# Design review: a minibinder against acyl carrier protein

The target was an acyl carrier protein from Chloroflexota.

Target sequence: MKRADLRRIVADVLEIDPELLQSGTDLTQIETFNSVAVLTLMIELDMQAGVKMLPEEASKLRLYGDIERVVERHGFELSD

Starting binder sequence: MSRSERLEERLERSISRIVNYLRENPEEREKFLEQFIEFALERIANYAEKTEDPERRKQFIEEELTRAKRVIEAIEEVQ

Structure prediction before any mutation:
């Protein structure tokens, strides 16, 4: 899975510029990051990438890097 | 467009994505509803535990509950 594809998926859900997403980006400071957005992200990650994020993983998201770790935990390699 | 109107449009788009997904995956509807309820409650609890300002805590809880209600209603309308 390409890092750029993950960034695009997340940025589209949050409706922000993908350039704003770095591993250290604090998602909780983004106004569009709410429970519905996280649910939408769970759906889009499954549909577009086959990543089935667990609800407990979703509830703990704070940094963009947390999403990267979830993807890797589910057995997907992130490549450039 | 105001901040409130932009957030409302985003919510409607997100709900549409959820509804479309469940129409294509009807067998996942009950599981998805249970996961969403669990997620929404965990998010509220985590925020309330870490937020010291009572006014911000109350506002966050009210906003999350309002969103959750709309999502649940939309999911229940999927046949």

Every structure and binding outcome described here came from computation, and none was measured.

## Helix 1 against the target

The first variant carried R3E, in helix 1, where the binder's Arg3 had formed a salt bridge with target Glu31. Computed against the parent sequence (the best design so far), the replacement was flat for binding. Glu3 put a like charge near Glu31, which suggested that this salt bridge contributed little at that stage. Arg3 stayed.

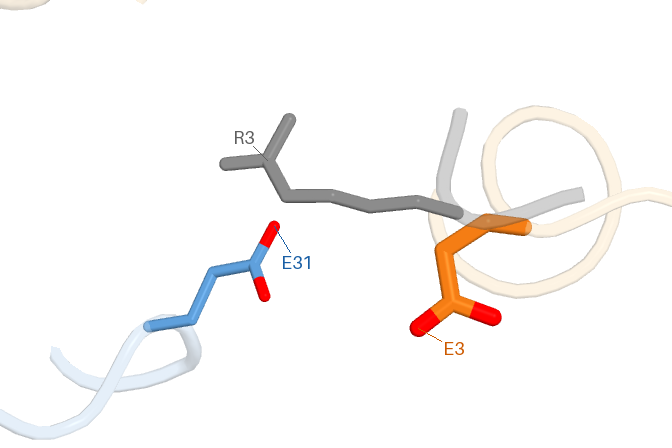
R3E beside target Glu31, with the old side chain in gray, the new one in orange and the target in blue. In every panel, a dashed line is a polar contact in that particular model; the text goes by what most predictions agree on, which may be fewer bonds.

The next change was I18L, at a binder residue that had rested on target Leu39 and Ile43. The predicted outcome for binding was essentially no change. Leu18 kept the contact with Ile43 but lost Leu39, so a similar hydrophobic side chain appeared adequate. The parent sequence kept Ile18.

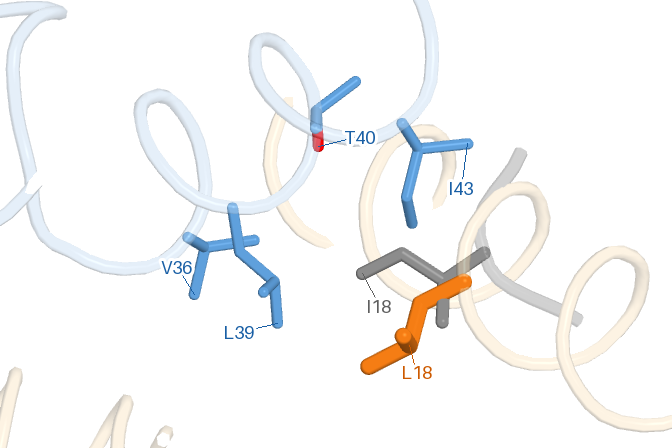
I18L with target Val36, Leu39, Thr40 and Ile43.

## Helix 3 away from the contact surface

The binder was altered by F60R, where Phe60 had made no lasting contact with the target. Its modelled grip tightened greatly, and this variant became the parent sequence. Arg60 made no lasting contact either. Elsewhere, binder Phe39 gained target Leu39, and binder Arg43 lost its hydrogen bond to the backbone of target Phe33. An indirect effect on the binder's fold or seating was plausible, but the contacts did not explain so large a gain.

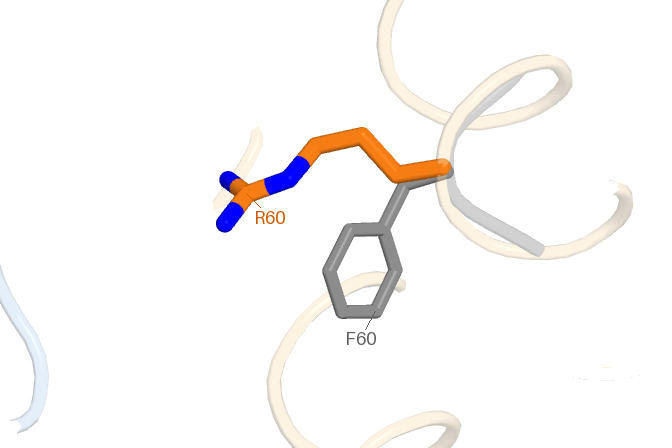
F60R, with the old binder superimposed on the new pose and no target residue near enough to draw.

## Charged and polar contacts on helices 1 and 2

R17K was assessed where binder Arg17 had lain against target Thr40 and formed a salt bridge with Glu44. The variant outperformed the parent sequence in predicted binding and was carried forward. Lys17 kept the salt bridge without the Thr40 contact. The shorter cation may have fitted this pose more easily, although no new contact accounted for the gain.

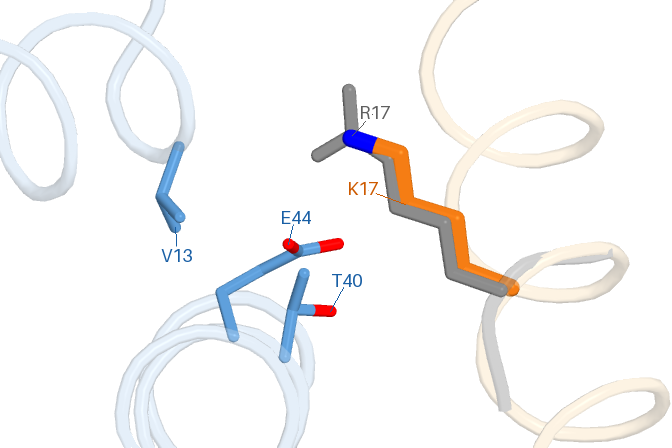
R17K with target Val13, Thr40 and Glu44.

R43F replaced a helix 2 arginine that had packed against target Phe33, Asn34 and Ser35. Computed against the parent sequence, it was strongly negative for binding and was dropped. Phe43 touched the same residues, and binder Glu42 and Asn46 gained hydrogen bonds to target Ser59. However, binder Phe36 lost target Ser35 and Val36, and binder Phe39 lost target Leu39. A rigid ring at this partly polar site probably unsettled the neighboring hydrophobic packing.

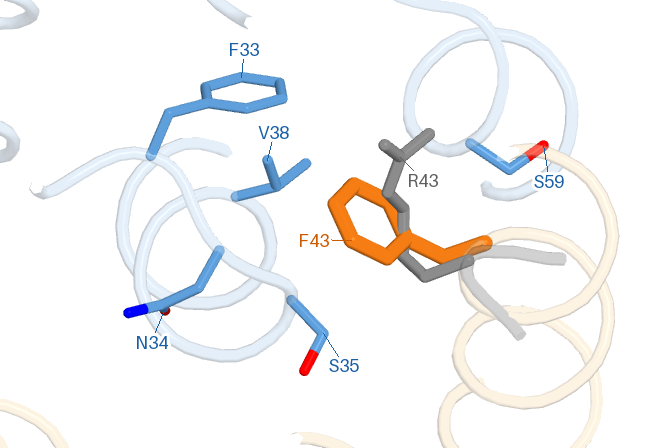
R43F near target Phe33, Asn34 and Ser35, with the old binder superimposed on the new pose.

Another change was R10Q. Binder Arg10 had hydrogen-bonded to the backbone of target Val13 and Thr32, packed against Glu15 and Thr32, and formed a salt bridge with Glu15. The predicted outcome was an improvement, and Gln10 entered the parent sequence.

Glutamine kept the backbone bonds and packing, and traded the salt bridge for a hydrogen bond to target Asn34. Binder Leu7 now met target Thr32, and binder Ser14 and Val71 met target Val36, while binder Lys17 lost its salt bridge. An amide, able both to donate and to accept hydrogen bonds, seemed to suit this loop and let the helix settle closer.

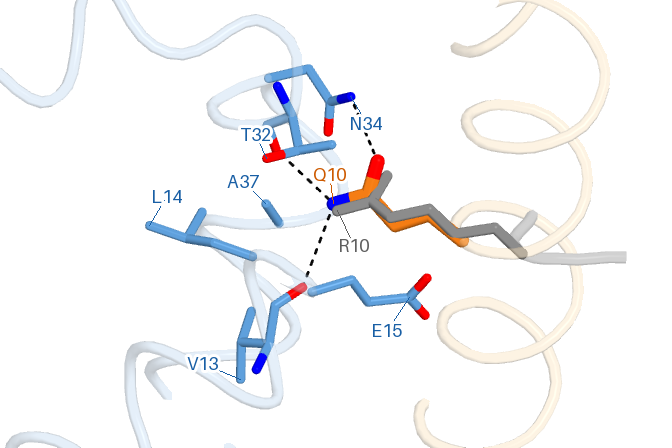
R10Q among target Val13, Glu15, Thr32 and Asn34.

The binder was then altered by Q10N, shortening the side chain that had linked target Val13, Thr32 and Asn34. Its predicted grip loosened sharply, so Gln10 stayed. Asn10 touched and hydrogen-bonded to only Glu15, and binder Leu7 and Ser14 lost their packing on the target. With one methylene fewer, the amide apparently could not reach its former partners.

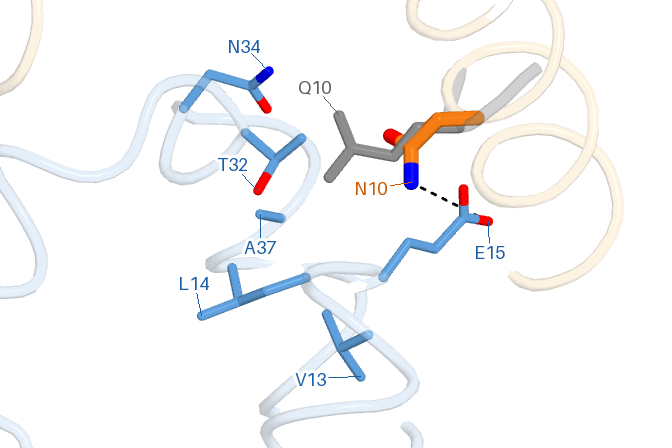
Q10N among target Val13, Glu15, Thr32 and Asn34.

## Nonpolar contacts on helices 1 and 3

L7Q was assessed at the binder leucine that had leaned on target Thr32. The variant underperformed the parent sequence in the prediction and was set aside. Gln7 only grazed target Glu31. Binder Gln10 lost its bonds to target Val13 and Asn34, and binder Ser14 lost target Val36, although binder Arg67 gained it. Leucine's nonpolar contact probably helped hold the nearby hydrogen bonds in register.

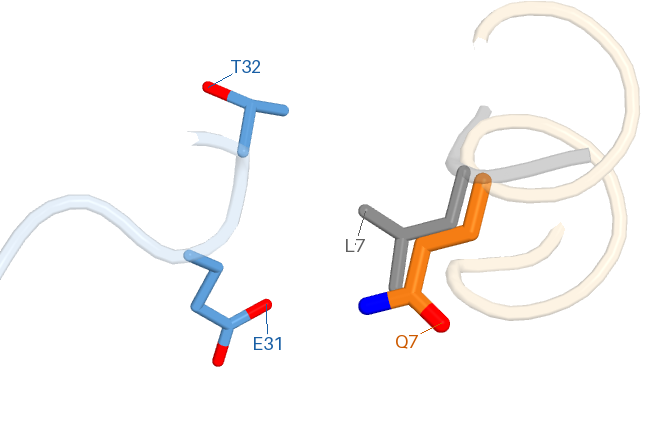
L7Q beside target Glu31 and Thr32.

I75L changed a helix 3 residue that had only brushed target Leu39. The computed result was negative for binding, and Ile75 was retained. Leu75 had no persistent target contact, and binder Phe39 lost target Pro55 while binder Arg67 gained target Val36. The different branching may have shifted how the binder's helices packed together.

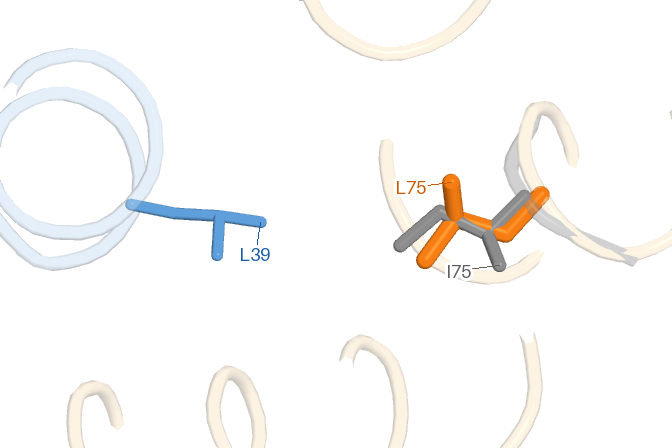
I75L near target Leu39.

With Y21F, a change was made to the binder ring that had rested on target Ile43 and Met47. Predicted binding showed no real change. Phe21 kept the same partners, suggesting that the ring did the work and the hydroxyl was dispensable. Tyr21 remained in the parent sequence.

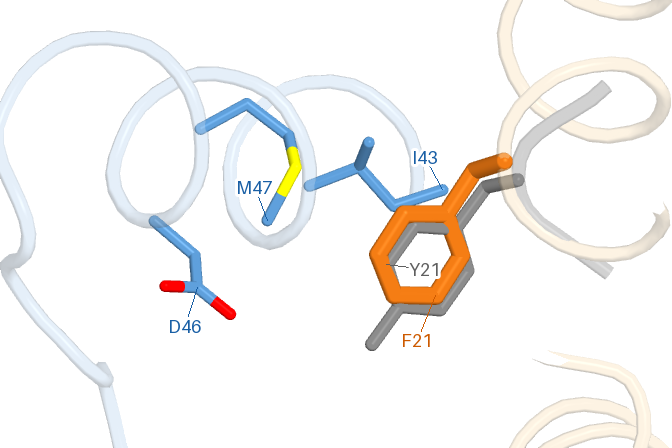
Y21F with target Ile43, Asp46 and Met47.

## Around the target's Glu31 to Ser35 segment

The binder was altered by E64K, where Glu64 had hydrogen-bonded to the backbone and side chain of target Ser35. Its modelled grip stayed about as it was, and Glu64 was kept. Lys64 made no lasting target contact. Binder Arg67 lost target Asn34, while binder Arg43 regained its bond to the backbone of target Phe33. The Ser35 bonds therefore looked expendable, or at least open to compensation.

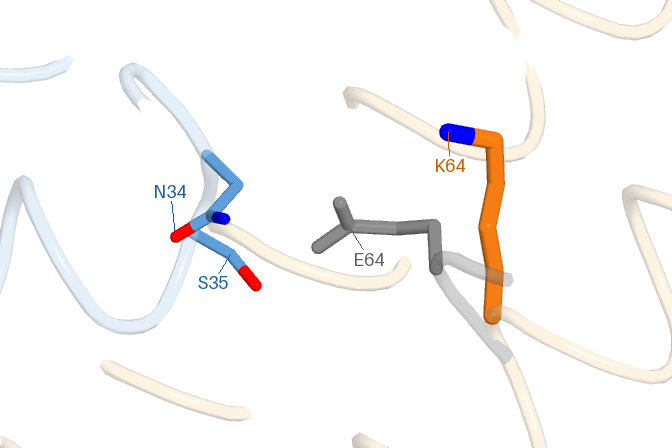
E64K near target Asn34 and Ser35.

R6Y was assessed at a binder arginine that had made only glancing contact with target Glu15 and Thr32. The variant fell far below the parent sequence in predicted binding and was discarded. Tyr6 packed against both residues and bonded to the Glu15 backbone, but binder Gln10 lost its bond to target Val13. The bulky ring may have made its contacts at the expense of a more useful arrangement.

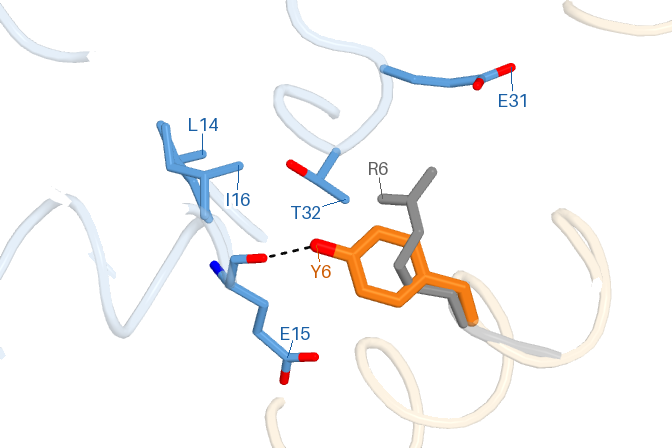
R6Y with target Leu14, Glu15, Ile16, Glu31 and Thr32.

Y47L replaced a helix 2 tyrosine that had just skimmed target Phe33 and Asn34. Computed against the parent sequence, it was strongly negative for binding, so Tyr47 stayed. Leu47 had no consistent target contact. Binder Ser14 and Phe36 lost target Val36, and binder Gln10 lost its Val13 bond, despite new packing by binder Glu42 and Arg67. The tyrosine probably supported the pose more than its light contact implied.

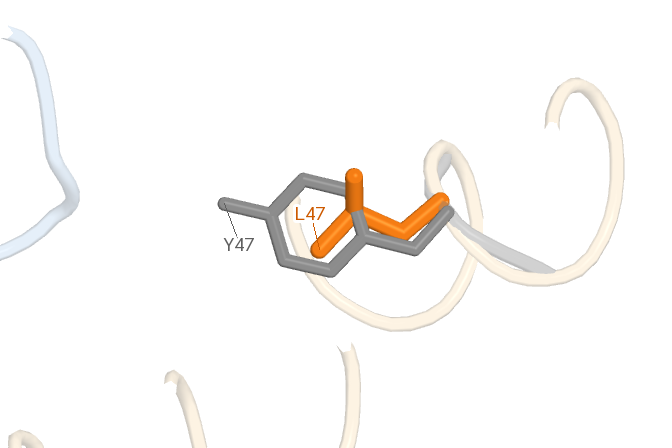
Y47L, with the old binder overlaid on the new pose and no target residue within drawing range.

## The rim of the interface

The change K17R restored the starting residue where binder Lys17 had been lying against target Thr40 and Glu44. The predicted outcome was no appreciable change, and Lys17 was retained. Arg17 packed on Thr40 alone, and binder Glu42 picked up target Ser59. Lysine's earlier advantage seemed to depend on context, perhaps fading when its salt bridge was lost after R10Q.

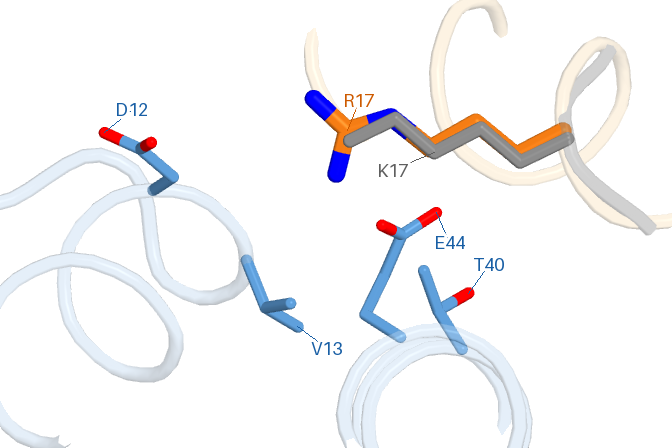
K17R with target Asp12, Val13, Thr40 and Glu44.

The binder was altered by R3K, where Arg3 had both packed against target Glu31 and formed a salt bridge with it. Its predicted grip loosened, and Arg3 stayed. Lys3 scarcely reached Glu31. Since R3E had been tolerated earlier, the lost salt bridge was not a sufficient explanation, though the position may have mattered more in this later parent sequence.

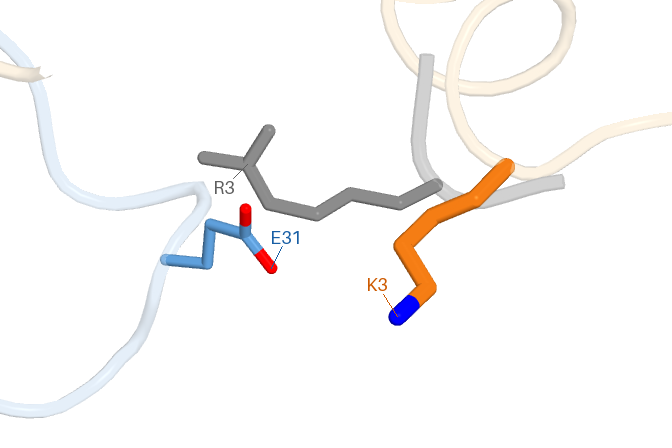
R3K beside target Glu31.

Q35V was assessed in helix 2, where binder Gln35 had touched target Pro55. The variant underperformed the parent sequence in computed binding and was not kept. Val35 reached target Leu39, Met42, Pro55 and Ala58, and binder Lys17 and Tyr21 gained contacts too. Yet binder Phe36 lost target Val36, binder Phe39 lost target Leu39, and binder Gln10 lost its Val13 bond. The branched side chain possibly tilted the binder away from contacts that counted for more.

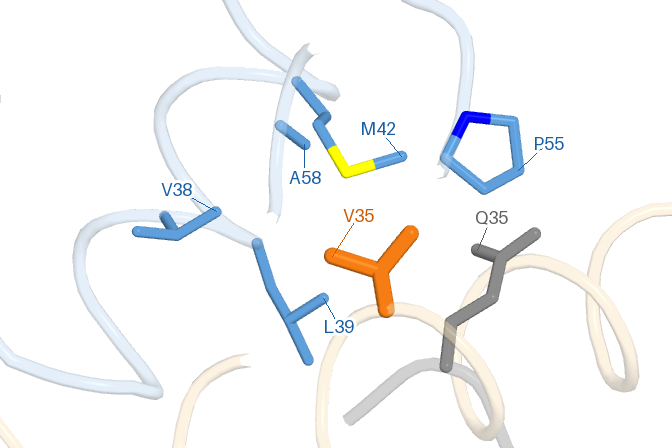
Q35V among target Val38, Leu39, Met42, Pro55 and Ala58.

E9D shortened a binder glutamate that had lain at the fringe of target Glu15. The computed result was flat for binding, and Glu9 remained. Asp9 was equally marginal, so the length of this acidic side chain appeared unimportant.

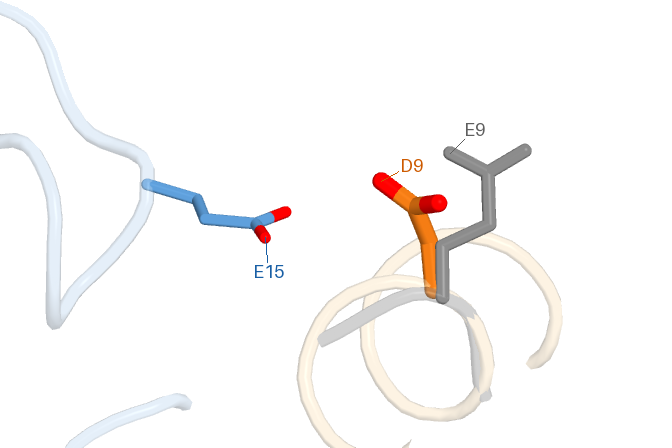
E9D near target Glu15.

## Helices 2 and 3 around target Ser35

The change F39Y added a hydroxyl to binder Phe39, which had nestled among target Ser35, Val38, Leu39, Met42, Pro55, Ala58 and Ser59. The predicted outcome was a steep decline, and Phe39 was kept. Tyr39 retained all those partners except Ser59, which binder Glu42 now touched. Binder Gln10 lost its Val13 bond, and binder Arg43 lost target Phe33. This largely nonpolar pocket probably could not house a hydroxyl without displacing the binder.

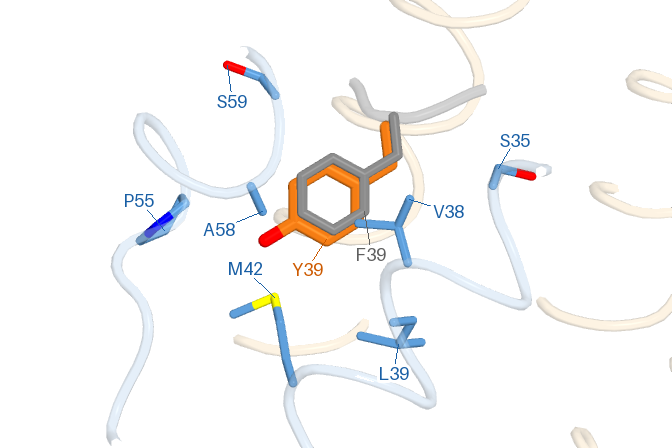
F39Y among target Ser35, Val38, Leu39, Met42, Pro55, Ala58 and Ser59.

The binder was altered by E64L, at the glutamate that had hydrogen-bonded to target Ser35. Its modelled grip loosened greatly, and the variant was dropped. Leu64 made no lasting target contact. Binder Gln10 lost its Val13 bond, and binder Phe39 and Arg43 lost target Leu39 and Phe33 respectively, while binder Leu7 gained target Glu31. Lysine had also given up the Ser35 bonds without penalty, so the likelier cause was a branched, nonpolar residue in a polar setting.

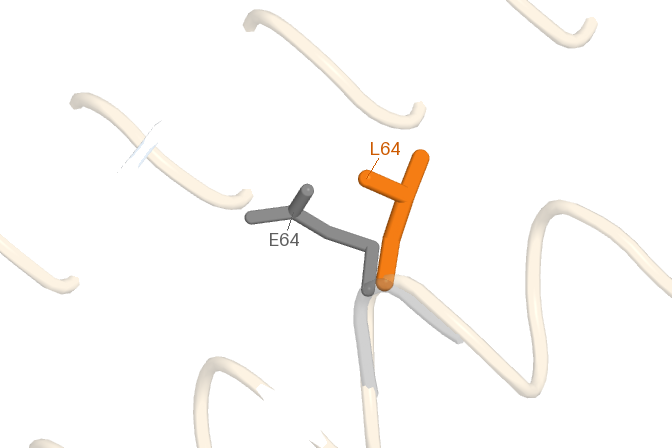
E64L, with the old binder superimposed on the new pose and no target residue close enough to show.

## The whole interface

The best design combined F60R, R17K and R10Q. Its predicted binding was far better than that of the starting design, and its interface was modelled with confidence.

Final binder sequence: MSRSERLEEQLERSISKIVNYLRENPEEREKFLEQFIEFALERIANYAEKTEDPERRKQRIEEELTRAKRVIEAIEEVQ

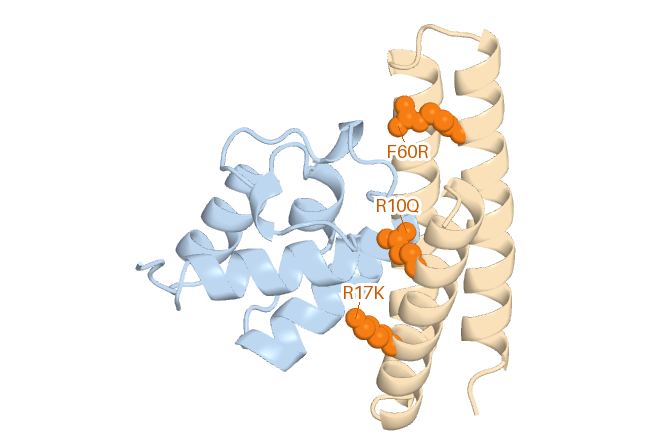
The final complex, with the target in pale blue, the binder in pale orange and the side chains that differ from the start as orange spheres.

The predictions favored a hydrophobic center on the binder. Phe39, without a hydroxyl, filled the pocket lined by target Val38, Leu39, Met42, Pro55 and Ala58. Binder Leu11, Ile18, Tyr21, Phe32 and Phe36 covered the target helix from Val36 to Met47. Of these, only positions 18 and 21 were varied, and both accepted a close hydrophobic relative.

Beside that center, the predictions favored glutamine at binder position 10, long enough to reach target Asn34 and the backbone of Val13 and Thr32, with leucine nearby at 7. They also preferred arginine to phenylalanine at binder positions 43 and 60, arginine to lysine at 3, and either charge to leucine at 64. Position 17 ultimately accepted lysine or arginine, and position 9 either acid.

The predictions disfavored shortening binder Gln10, making Leu7 polar, and introducing tyrosine at 6 or valine at 35, even though those last two replacements added local contacts. They also disfavored leucine in place of binder Tyr47 or Ile75, lightly as those residues touched the target. Overall, they favored side chains that left the binder's Gln10 hydrogen bonds and its Phe36 and Phe39 packing intact.